A phenylalanine on one helix of the target, facing a tyrosine on another, gives this binding site its character: an aromatic corner in a surface that is otherwise mostly aliphatic. The target is the DUF6673 domain-containing protein from Thomasclavelia ramosa, and the chain considered here may be only one domain of it.

Target sequence: MSLEELKKLYDIDFEDIDFLERYYNAYTKFNNRIKSIKKDGNVIEKLKKTCEYYRKFFDEIFGNGASNKLFGNKNNIRLLEETLMTLIQENERTNERMASRRMKVQPKNRAQRRNQK

The pair is Phe30 and Tyr54. Around them lie Ile34, Val43, Leu47, Ile77, Leu84, Met85 and Ile88, all greasy, while Lys39, Lys46, Thr50, Glu81 and Gln89 supply the polar and charged groups. The binder is a nanobody, a single antibody domain that reaches its target mainly through three loops, CDR1 to CDR3. Its residues are numbered sequentially along the chain.

Starting binder: QVQLVESGGGLVQPGGSLRLSCAASGFTLRNYAMSWVRQAPGEGFEWVSSILVFGVTLDGDSAKGRFTTSRDDAKNTLYLQMSNLQPEDTGVYYCATGNLINLRRKPDSWGQGTQVTVSS

This is the structural model for those sequences.
């Protein structure tokens, strides 16, 4: 699912502190859940667990029922993974944009910056 | 200019080990599910293993307990560590994008393969 399609359904703003907090809290839980999946497990059971954890990630960011609204009852792992990557990449692009803006506005004259009203 | 280049194949005795490499260029390997598949002489393709975007590994029946799939994001390289190799593991090994558990669709990106030969 594309970023444009997601934005038609949900407010996505990685510069909003409340959204950013929900995102990082969900991402931390997601990483812990993924790490808990047994290496020796059955392939289908591992896929089901992985899809469950992908869906929980969306529900924790966008609210209960979000994964059902986005994906229905279908567990297409490629679609879930692509959509999760879309959010991660947008956060990374936002961080890059913010870093680039800071480099462009780095003072050419430190005395002038410190004397600002 | 997406490119996948497999290496590390060779001739090995039964019970031996090999580590295959798949160097990726033109894209960031970490952002995609990746798979190893193989083809024995005169046979179709068999899914060997996959690593999902967030590190979950999936092993086919032939790989379970013997092969380990991993990746090194800094080198943009996928690996297959093979142990306890047997003659039935002989074939050309390919890396590809996608999970390929049911090898029904041609992968979007595909390497040239590396030959593994296990002499009986």
């Amino acid at each position: 699912m594309s970023l444009e399609e997601l934005k038609k359904l949900y407010d996505i703003d990685f510069e909003d502190i409340d959204f950013l907090e929900r995102y990082y809290n969900a991402y931390t839980k997601f990483n812990n859940r993924i790490k808990s999946i047994k290496k020796d497990g059955n392939v289908i059971e591992k896929l089901k667990k992985t899809c469950e954890y992908y869906r929980k990630f969306f529900d924790e960011i966008f609210g209960n029922g979000a994964s059902n609204k986005l994906f229905g009852n279908k567990n297409n792992i490629r679609l879930l993974e692509e959509t999760l990557m879309t959010l991660i990449q947008e956060n990374e692009r936002t961080n890059e944009r913010m870093a680039s803006r800071r480099m462009k506005v780095q003072p050419k004259n430190r005395a002038q910056r410190r004397n600002q009203k | 200019q997406v490119q996948l280049v497999e290496s590390g194949g060779g001739l090995v005795q039964p019970g031996g080990s090999l580590r295959l490499s798949c160097a990726a260029s033109g894209f960031t390997l970490r952002n995609y599910a990746m798979s190893w598949v193989r083809q024995a002489p005169g046979e179709g393709f068999e899914w060997v293993s996959s690593i999902l975007v967030f590190g979950v590994t999936l092993d086919g029946d032939s790989a379970k307990g013997r092969f380990t799939t991993s990746r090194d994001d800094a080198k943009n390289t996928l690996y297959l560590q093979m142990s306890n190799l047997q003659p039935e593991d002989t074939g050309v090994y390919y890396c590809a994008t996608g999970n390929l558990i049911n090898l029904r669709r041609k992968p979007d990106s595909w390497g040239q393969g590396t030959q593994v030969t296990v002499s009986s």

In the starting model, CDR2 does most of the work. The binder's Phe54 packs against the target's Phe30, Tyr54, Leu84, Met85 and Ile88. Val53 lies against Glu81 and Met85 and makes a backbone hydrogen bond to Glu81; Val56 meets Ile34; Thr57 makes a backbone hydrogen bond to Lys46; and Leu58 covers Lys46 and Leu47. Asn31 in CDR1 rests on Met85, the framework residue Trp47 on Val43, and Ile101 in CDR3 on Leu47. Structures and binding effects alike are computed, not measured, and any of them could be wrong. Each variant below is compared with the template, the best design up to that point.

The first variant makes two edits in CDR2: arginine in place of Val53 and glutamine in place of Phe54. Val53 touches Glu81 and Met85, and Phe54 fills the aromatic corner. Predicted binding by the double variant trails that of the template by a wide margin, so the template stands. The model offers no trustworthy placement for either new side chain. A likely reason is that two greasy residues give way to polar ones on a largely greasy surface, though the pair cannot be separated here.

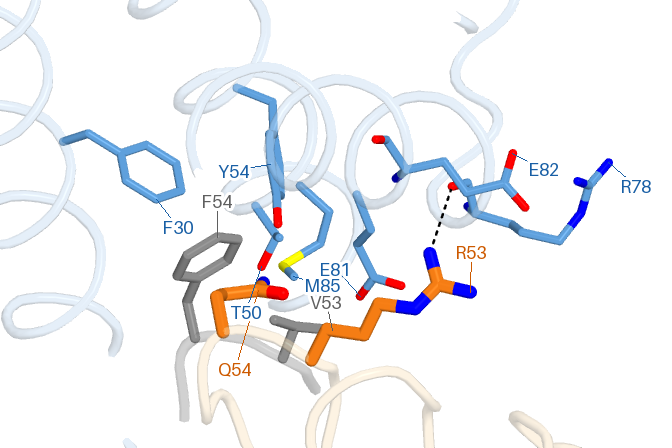
Arginine in place of Val53 and glutamine in place of Phe54, near Phe30, Thr50, Tyr54, Arg78, Glu81, Glu82 and Met85 of the target; the old side chains are gray, the new ones orange and the target's residues blue. The close-ups each come from a single predicted structure, whose polar contacts are dashed; some don't hold up in repeat predictions, and the text doesn't count them.

The next variant puts tyrosine in place of both Phe54 and Leu58. Phe54 packs in the aromatic corner, and Leu58 covers Lys46 and Leu47. The thing to know about this pair of edits is that it is predicted to weaken the interaction with the target severely; the template is kept. Neither tyrosine has a reliable modelled position. Each edit adds a hydroxyl group to a greasy contact, which may be costly, but the variant does not show which one matters.

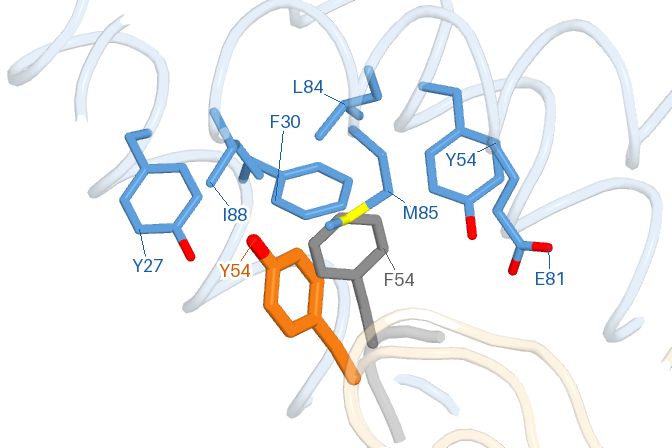
Tyrosine in place of Phe54, laid onto the earlier design's pose, with Tyr27, Phe30, Tyr54, Glu81, Leu84, Met85 and Ile88 of the target.

In CDR1, glutamate takes the place of Asn31, which rests on Met85. Swapped into the template, the edit is not expected to alter binding noticeably, and it is not carried forward. The glutamate keeps the contact with Met85 and adds a hydrogen bond to Gln89. Presumably this extra polar contact, made to an uncharged partner, is worth little overall.

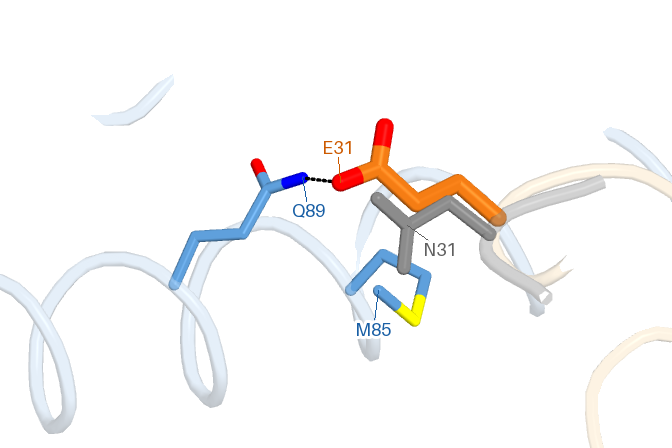
Glutamate in place of Asn31, beside Met85 and Gln89 of the target.

Tyrosine in place of Phe54 is now taken alone. The residue it replaces touches Phe30, Tyr54, Leu84, Met85 and Ile88. If this variant is tested, it should come out far behind the template, which therefore remains in use. The model again fails to place the new side chain with confidence. Since tyrosine is phenylalanine plus a hydroxyl group, the likely problem is that added polar group among mostly greasy neighbors.

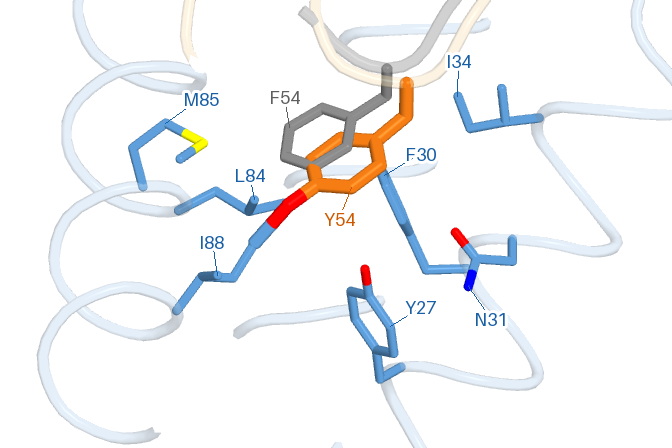
Tyrosine in place of Phe54, with Tyr27, Phe30, Asn31, Ile34, Leu84, Met85 and Ile88 of the target.

The other tyrosine edit, in place of Leu58, is also taken alone. Leu58 packs on Lys46 and Leu47. As a result of this edit, affinity is predicted to fall sharply, and the template does not change. Yet the tyrosine keeps both contacts and gains a hydrogen bond to Thr50. Elsewhere, the binder's Leu52 comes to rest on Glu81, while Asn31 lets go of Met85. That single lost contact hardly accounts for so large a drop, so the contacts leave the result largely unexplained.

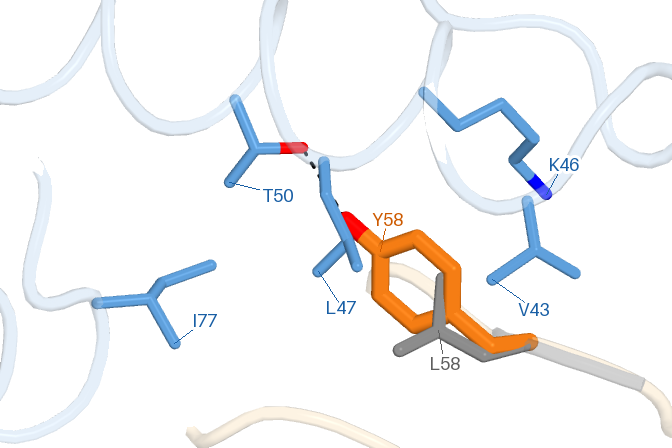
Tyrosine in place of Leu58, with Val43, Lys46, Leu47, Thr50 and Ile77 of the target.

Two asparagines come next, in place of Arg30 in CDR1 and Phe54 in CDR2. Arg30 has no lasting contact with the target at this stage, whereas Phe54 holds its five-residue patch. According to the prediction, the double variant binds the target much worse than the template, which is retained. No dependable pose emerges for either asparagine. Losing the large aromatic side chain is a plausible cause, but a contribution from position 30 cannot be excluded here.

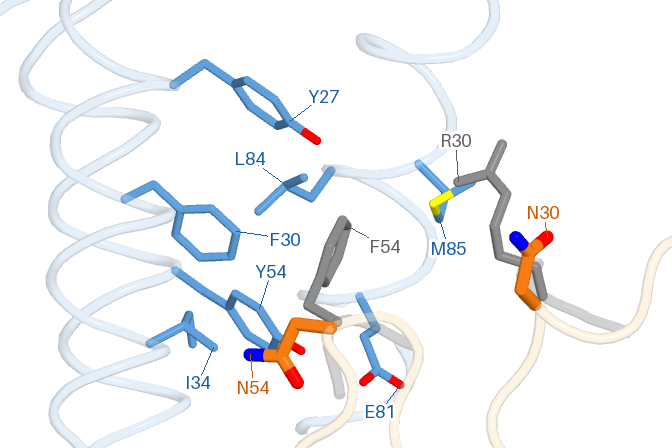
Asparagine in place of Arg30 and of Phe54, laid onto the earlier design's pose, with Tyr27, Phe30, Ile34, Tyr54, Glu81, Leu84 and Met85 of the target.

Attention moves to CDR3, with leucine in place of Asn99. The asparagine only grazes the target's Ile77. Predicted binding by the variant surpasses that of the template, and leucine at 99 becomes part of the new template. The leucine packs on Leu47, and the binder's Leu52 now reaches Thr50 and Ile77, although Asn31 loses its firm hold on Met85. The gain probably reflects a greasy side chain replacing a polar one beside a greasy partner.

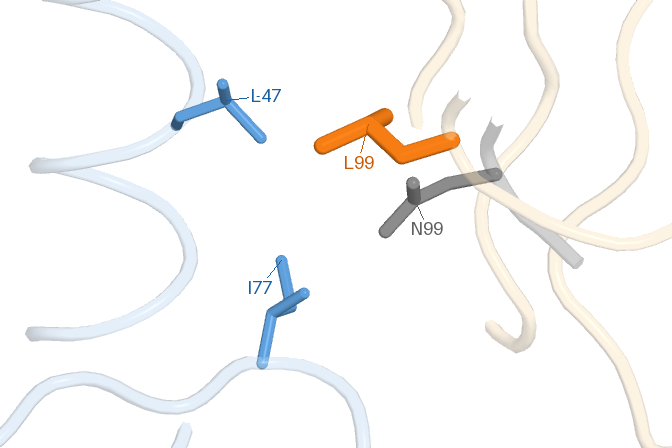
Leucine in place of Asn99, near Leu47 and Ile77 of the target.

On this new template, glutamate in place of Asn31 is tried again. Asn31 now makes only marginal contact with Met85 and Gln89. The thing to know about the edit is that it is predicted to leave the strength of the interaction about where it was; the template carries on without it. The glutamate forms a hydrogen bond to Gln89 but does not settle on Met85. As before, a polar contact with neutral Gln89 seems to add little.

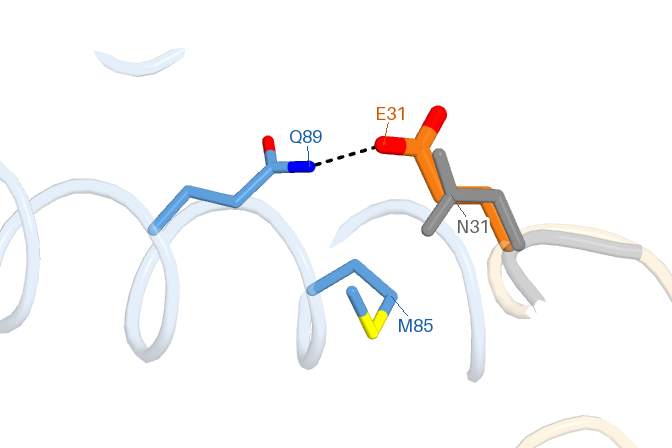
Glutamate in place of Asn31 on the newer template, beside Met85 and Gln89 of the target.

In CDR2, glutamine replaces Thr57, whose backbone hydrogen-bonds to Lys46. Swapped into the template, this edit is modelled as leaving binding about the same, and it is not adopted. The backbone bond survives, and the longer side chain lies against Lys39, while Leu52 gives up Thr50. The new contact and the lost one may roughly offset each other.

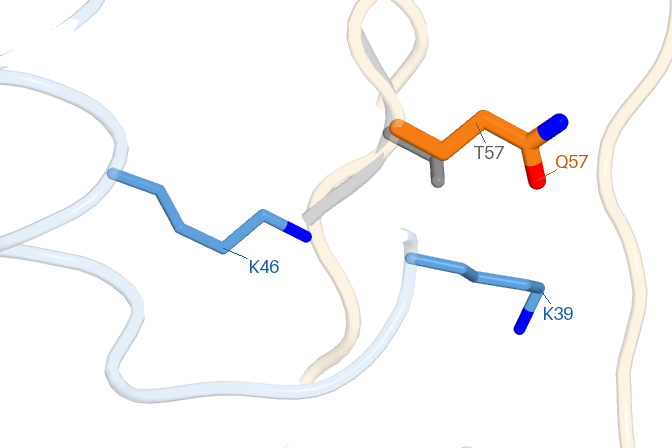
Glutamine in place of Thr57, near Lys39 and Lys46 of the target.

Tryptophan in place of Phe54 keeps an aromatic ring at the center of the site, where the phenylalanine packs on Phe30, Tyr54, Leu84, Met85 and Ile88. If this variant is tested, it should come out behind the template, which is left as it is. The tryptophan retains all five contacts, also packs on Glu81 and forms a hydrogen bond to Tyr27. The list of contacts therefore gives no reason for the loss; tryptophan's greater bulk may fit less comfortably.

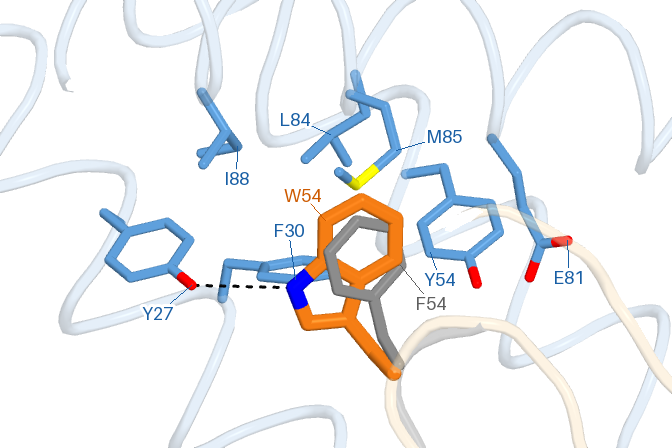
Tryptophan in place of Phe54, with Tyr27, Phe30, Tyr54, Glu81, Leu84, Met85 and Ile88 of the target.

The same residue, with the same five contacts, is then exchanged for asparagine, this time with Arg30 untouched. As a result of the edit, affinity is predicted to decrease greatly, and the template is unchanged. The asparagine has no confidently modelled position. This variant shows that the edit at 54 is enough by itself for a large predicted loss, probably because a small polar side chain cannot replace a large greasy one.

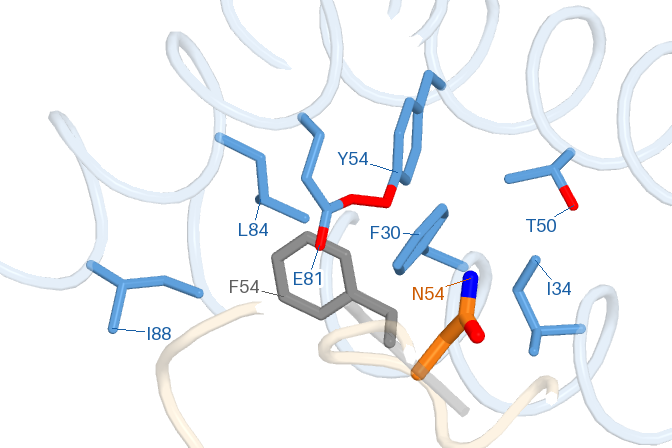
Asparagine in place of Phe54, with Phe30, Ile34, Thr50, Tyr54, Glu81, Leu84 and Ile88 of the target.

The following variant combines leucine in place of Tyr32, in CDR1, with tryptophan in place of Leu52, in CDR2. The binder's Tyr32 has no steady contact with the target; Leu52 packs on Thr50 and Ile77. According to the prediction, the double variant binds the target far worse than the template, and neither edit is kept. The model does not place either new residue convincingly. Tryptophan may be too large for the space leucine occupies, but the two effects remain entangled.

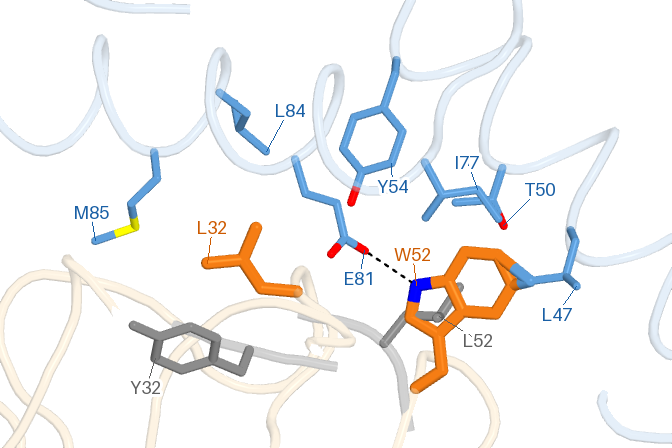
Leucine in place of Tyr32 and tryptophan in place of Leu52, with Leu47, Thr50, Tyr54, Ile77, Glu81, Leu84 and Met85 of the target.

Another pair puts aspartate in place of Thr57 and valine in place of Ile101. Thr57 contributes its backbone hydrogen bond to Lys46, while Ile101 lies at the margin of Val43 and Leu47. Predicted binding by the double variant trails that of the template, which stays as it was. The aspartate forms a salt bridge with Lys39 and keeps the bond to Lys46; the valine retains only a slight contact with Val43. The smaller valine may cost something, but the variant cannot show which edit is responsible.

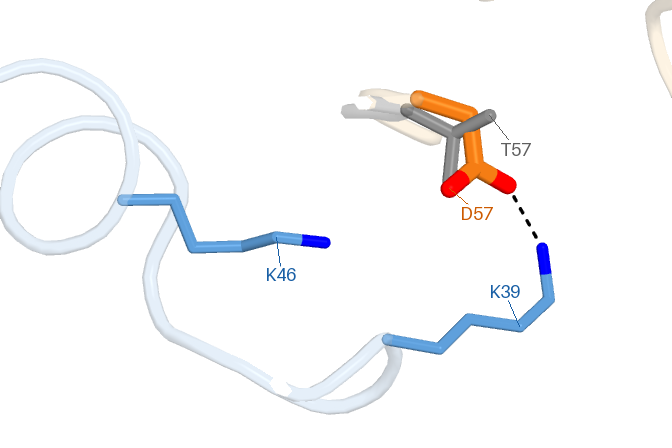
Aspartate in place of Thr57, near Lys39 and Lys46 of the target.

Further along CDR3, lysine replaces Arg104 and glutamate replaces Arg105. Neither arginine has a steady contact with the target. The thing to know about this pair is that it is predicted to strengthen the interaction, and both edits enter the template. Neither new side chain touches the target steadily either, so the contacts do not explain the gain. The first edit preserves a positive charge and the second reverses one, but their separate effects are unknown.

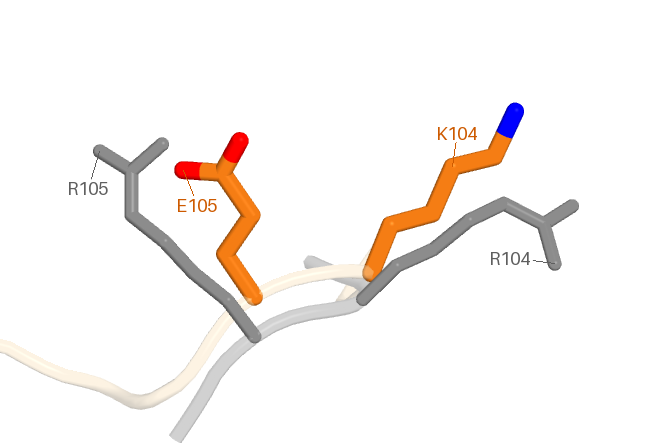
Lysine in place of Arg104 and glutamate in place of Arg105, with no target residue close enough to be drawn.

Back in CDR2, histidine takes the place of Val53 and tyrosine that of Phe54. Val53 packs on Glu81 and Met85 and makes its backbone bond to Glu81; Phe54 sits in the aromatic corner. Swapped into the template, the two edits together are expected to impair binding severely, and the template is preserved. Neither residue is placed with any certainty. Tyrosine at 54 was already predicted to be very damaging alone, on an earlier template, so the added effect of histidine cannot be judged.

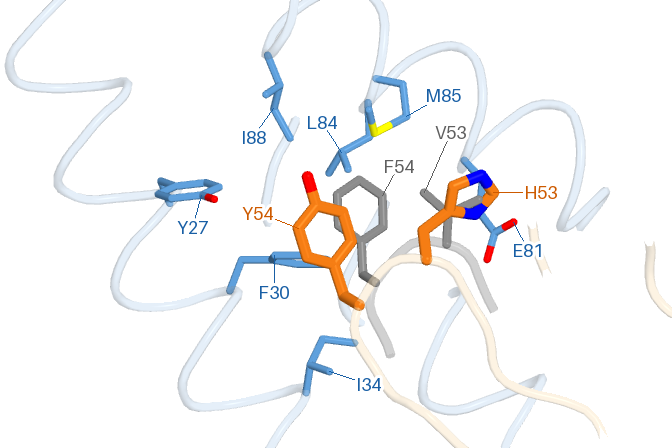
Histidine in place of Val53 and tyrosine in place of Phe54, with Tyr27, Phe30, Ile34, Glu81, Leu84, Met85 and Ile88 of the target.

Isoleucine in place of Leu52 is a subtle edit, since the two side chains are isomers. The leucine packs on Thr50 and Ile77. If the variant is tested, it should come out far behind the template, which is again retained. The isoleucine stays on Thr50 but loses Ile77. Its different shape probably suits the site less well, though the size of the predicted drop exceeds what one lost contact readily explains.

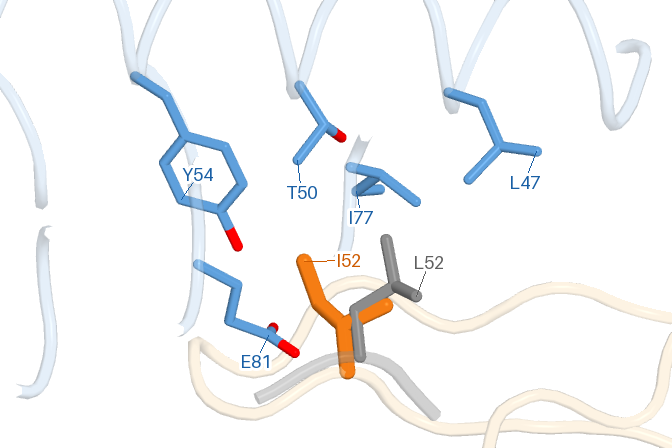
Isoleucine in place of Leu52, with Leu47, Thr50, Tyr54, Ile77 and Glu81 of the target.

Finally, glutamate replaces Thr57, which still offers only its backbone hydrogen bond to Lys46. As a result of this edit, affinity is predicted to increase, and the glutamate joins the template. It packs on Lys39 and forms a salt bridge with it, while the bond to Lys46 remains. The binder's Asp59 also gains a salt bridge with Lys39, and Phe67 a backbone hydrogen bond to it. The likely reason is attraction between opposite charges, combined with a side chain long enough to lie along the lysine.

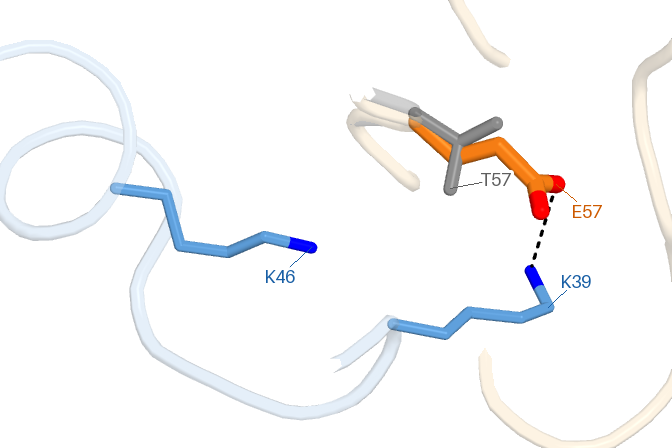
Glutamate in place of Thr57, near Lys39 and Lys46 of the target.

This last template is the best design overall. It differs from the starting binder by leucine at 99, glutamate at 57, lysine at 104 and glutamate at 105, and its predicted binding is far better than the starting binder's.

Final binder: QVQLVESGGGLVQPGGSLRLSCAASGFTLRNYAMSWVRQAPGEGFEWVSSILVFGVELDGDSAKGRFTTSRDDAKNTLYLQMSNLQPEDTGVYYCATGLLINLKEKPDSWGQGTQVTVSS

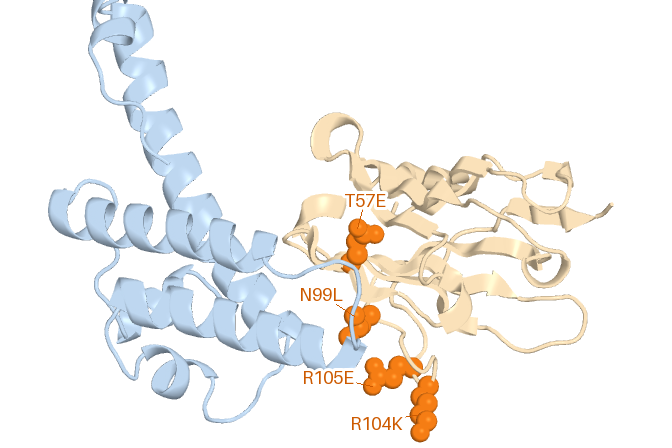
The whole final complex, with the target pale blue, the binder pale orange and the side chains that differ from the start shown as orange spheres.

What this target wants, as far as the predictions go, is a greasy CDR2 core with a negative charge at its edge. They favor phenylalanine at 54, against Phe30, Tyr54, Leu84, Met85 and Ile88: tyrosine and asparagine are each strongly disfavored there, and even tryptophan falls behind. They favor leucine at 52, on Thr50 and Ile77, over isoleucine, and leucine at 58, on Val43, Lys46 and Leu47, over tyrosine. Valine at 53 is worth keeping, though its replacements were only seen alongside changes at 54. In CDR3, a greasy leucine at 99 is preferred to asparagine beside Leu47.

At position 57, the predictions favor glutamate, which pairs charge with reach toward Lys39. Neutral glutamine brings no clear gain, and aspartate remains unresolved because it arrived with a second edit. At position 31, an added hydrogen bond to Gln89 makes little difference. The benefit from positions 104 and 105 belongs to the pair and has no visible contact behind it. Above all, the predictions advise against placing polar side chains in the aromatic corner, and against assuming that an extra hydrogen bond will repay a disturbed greasy fit.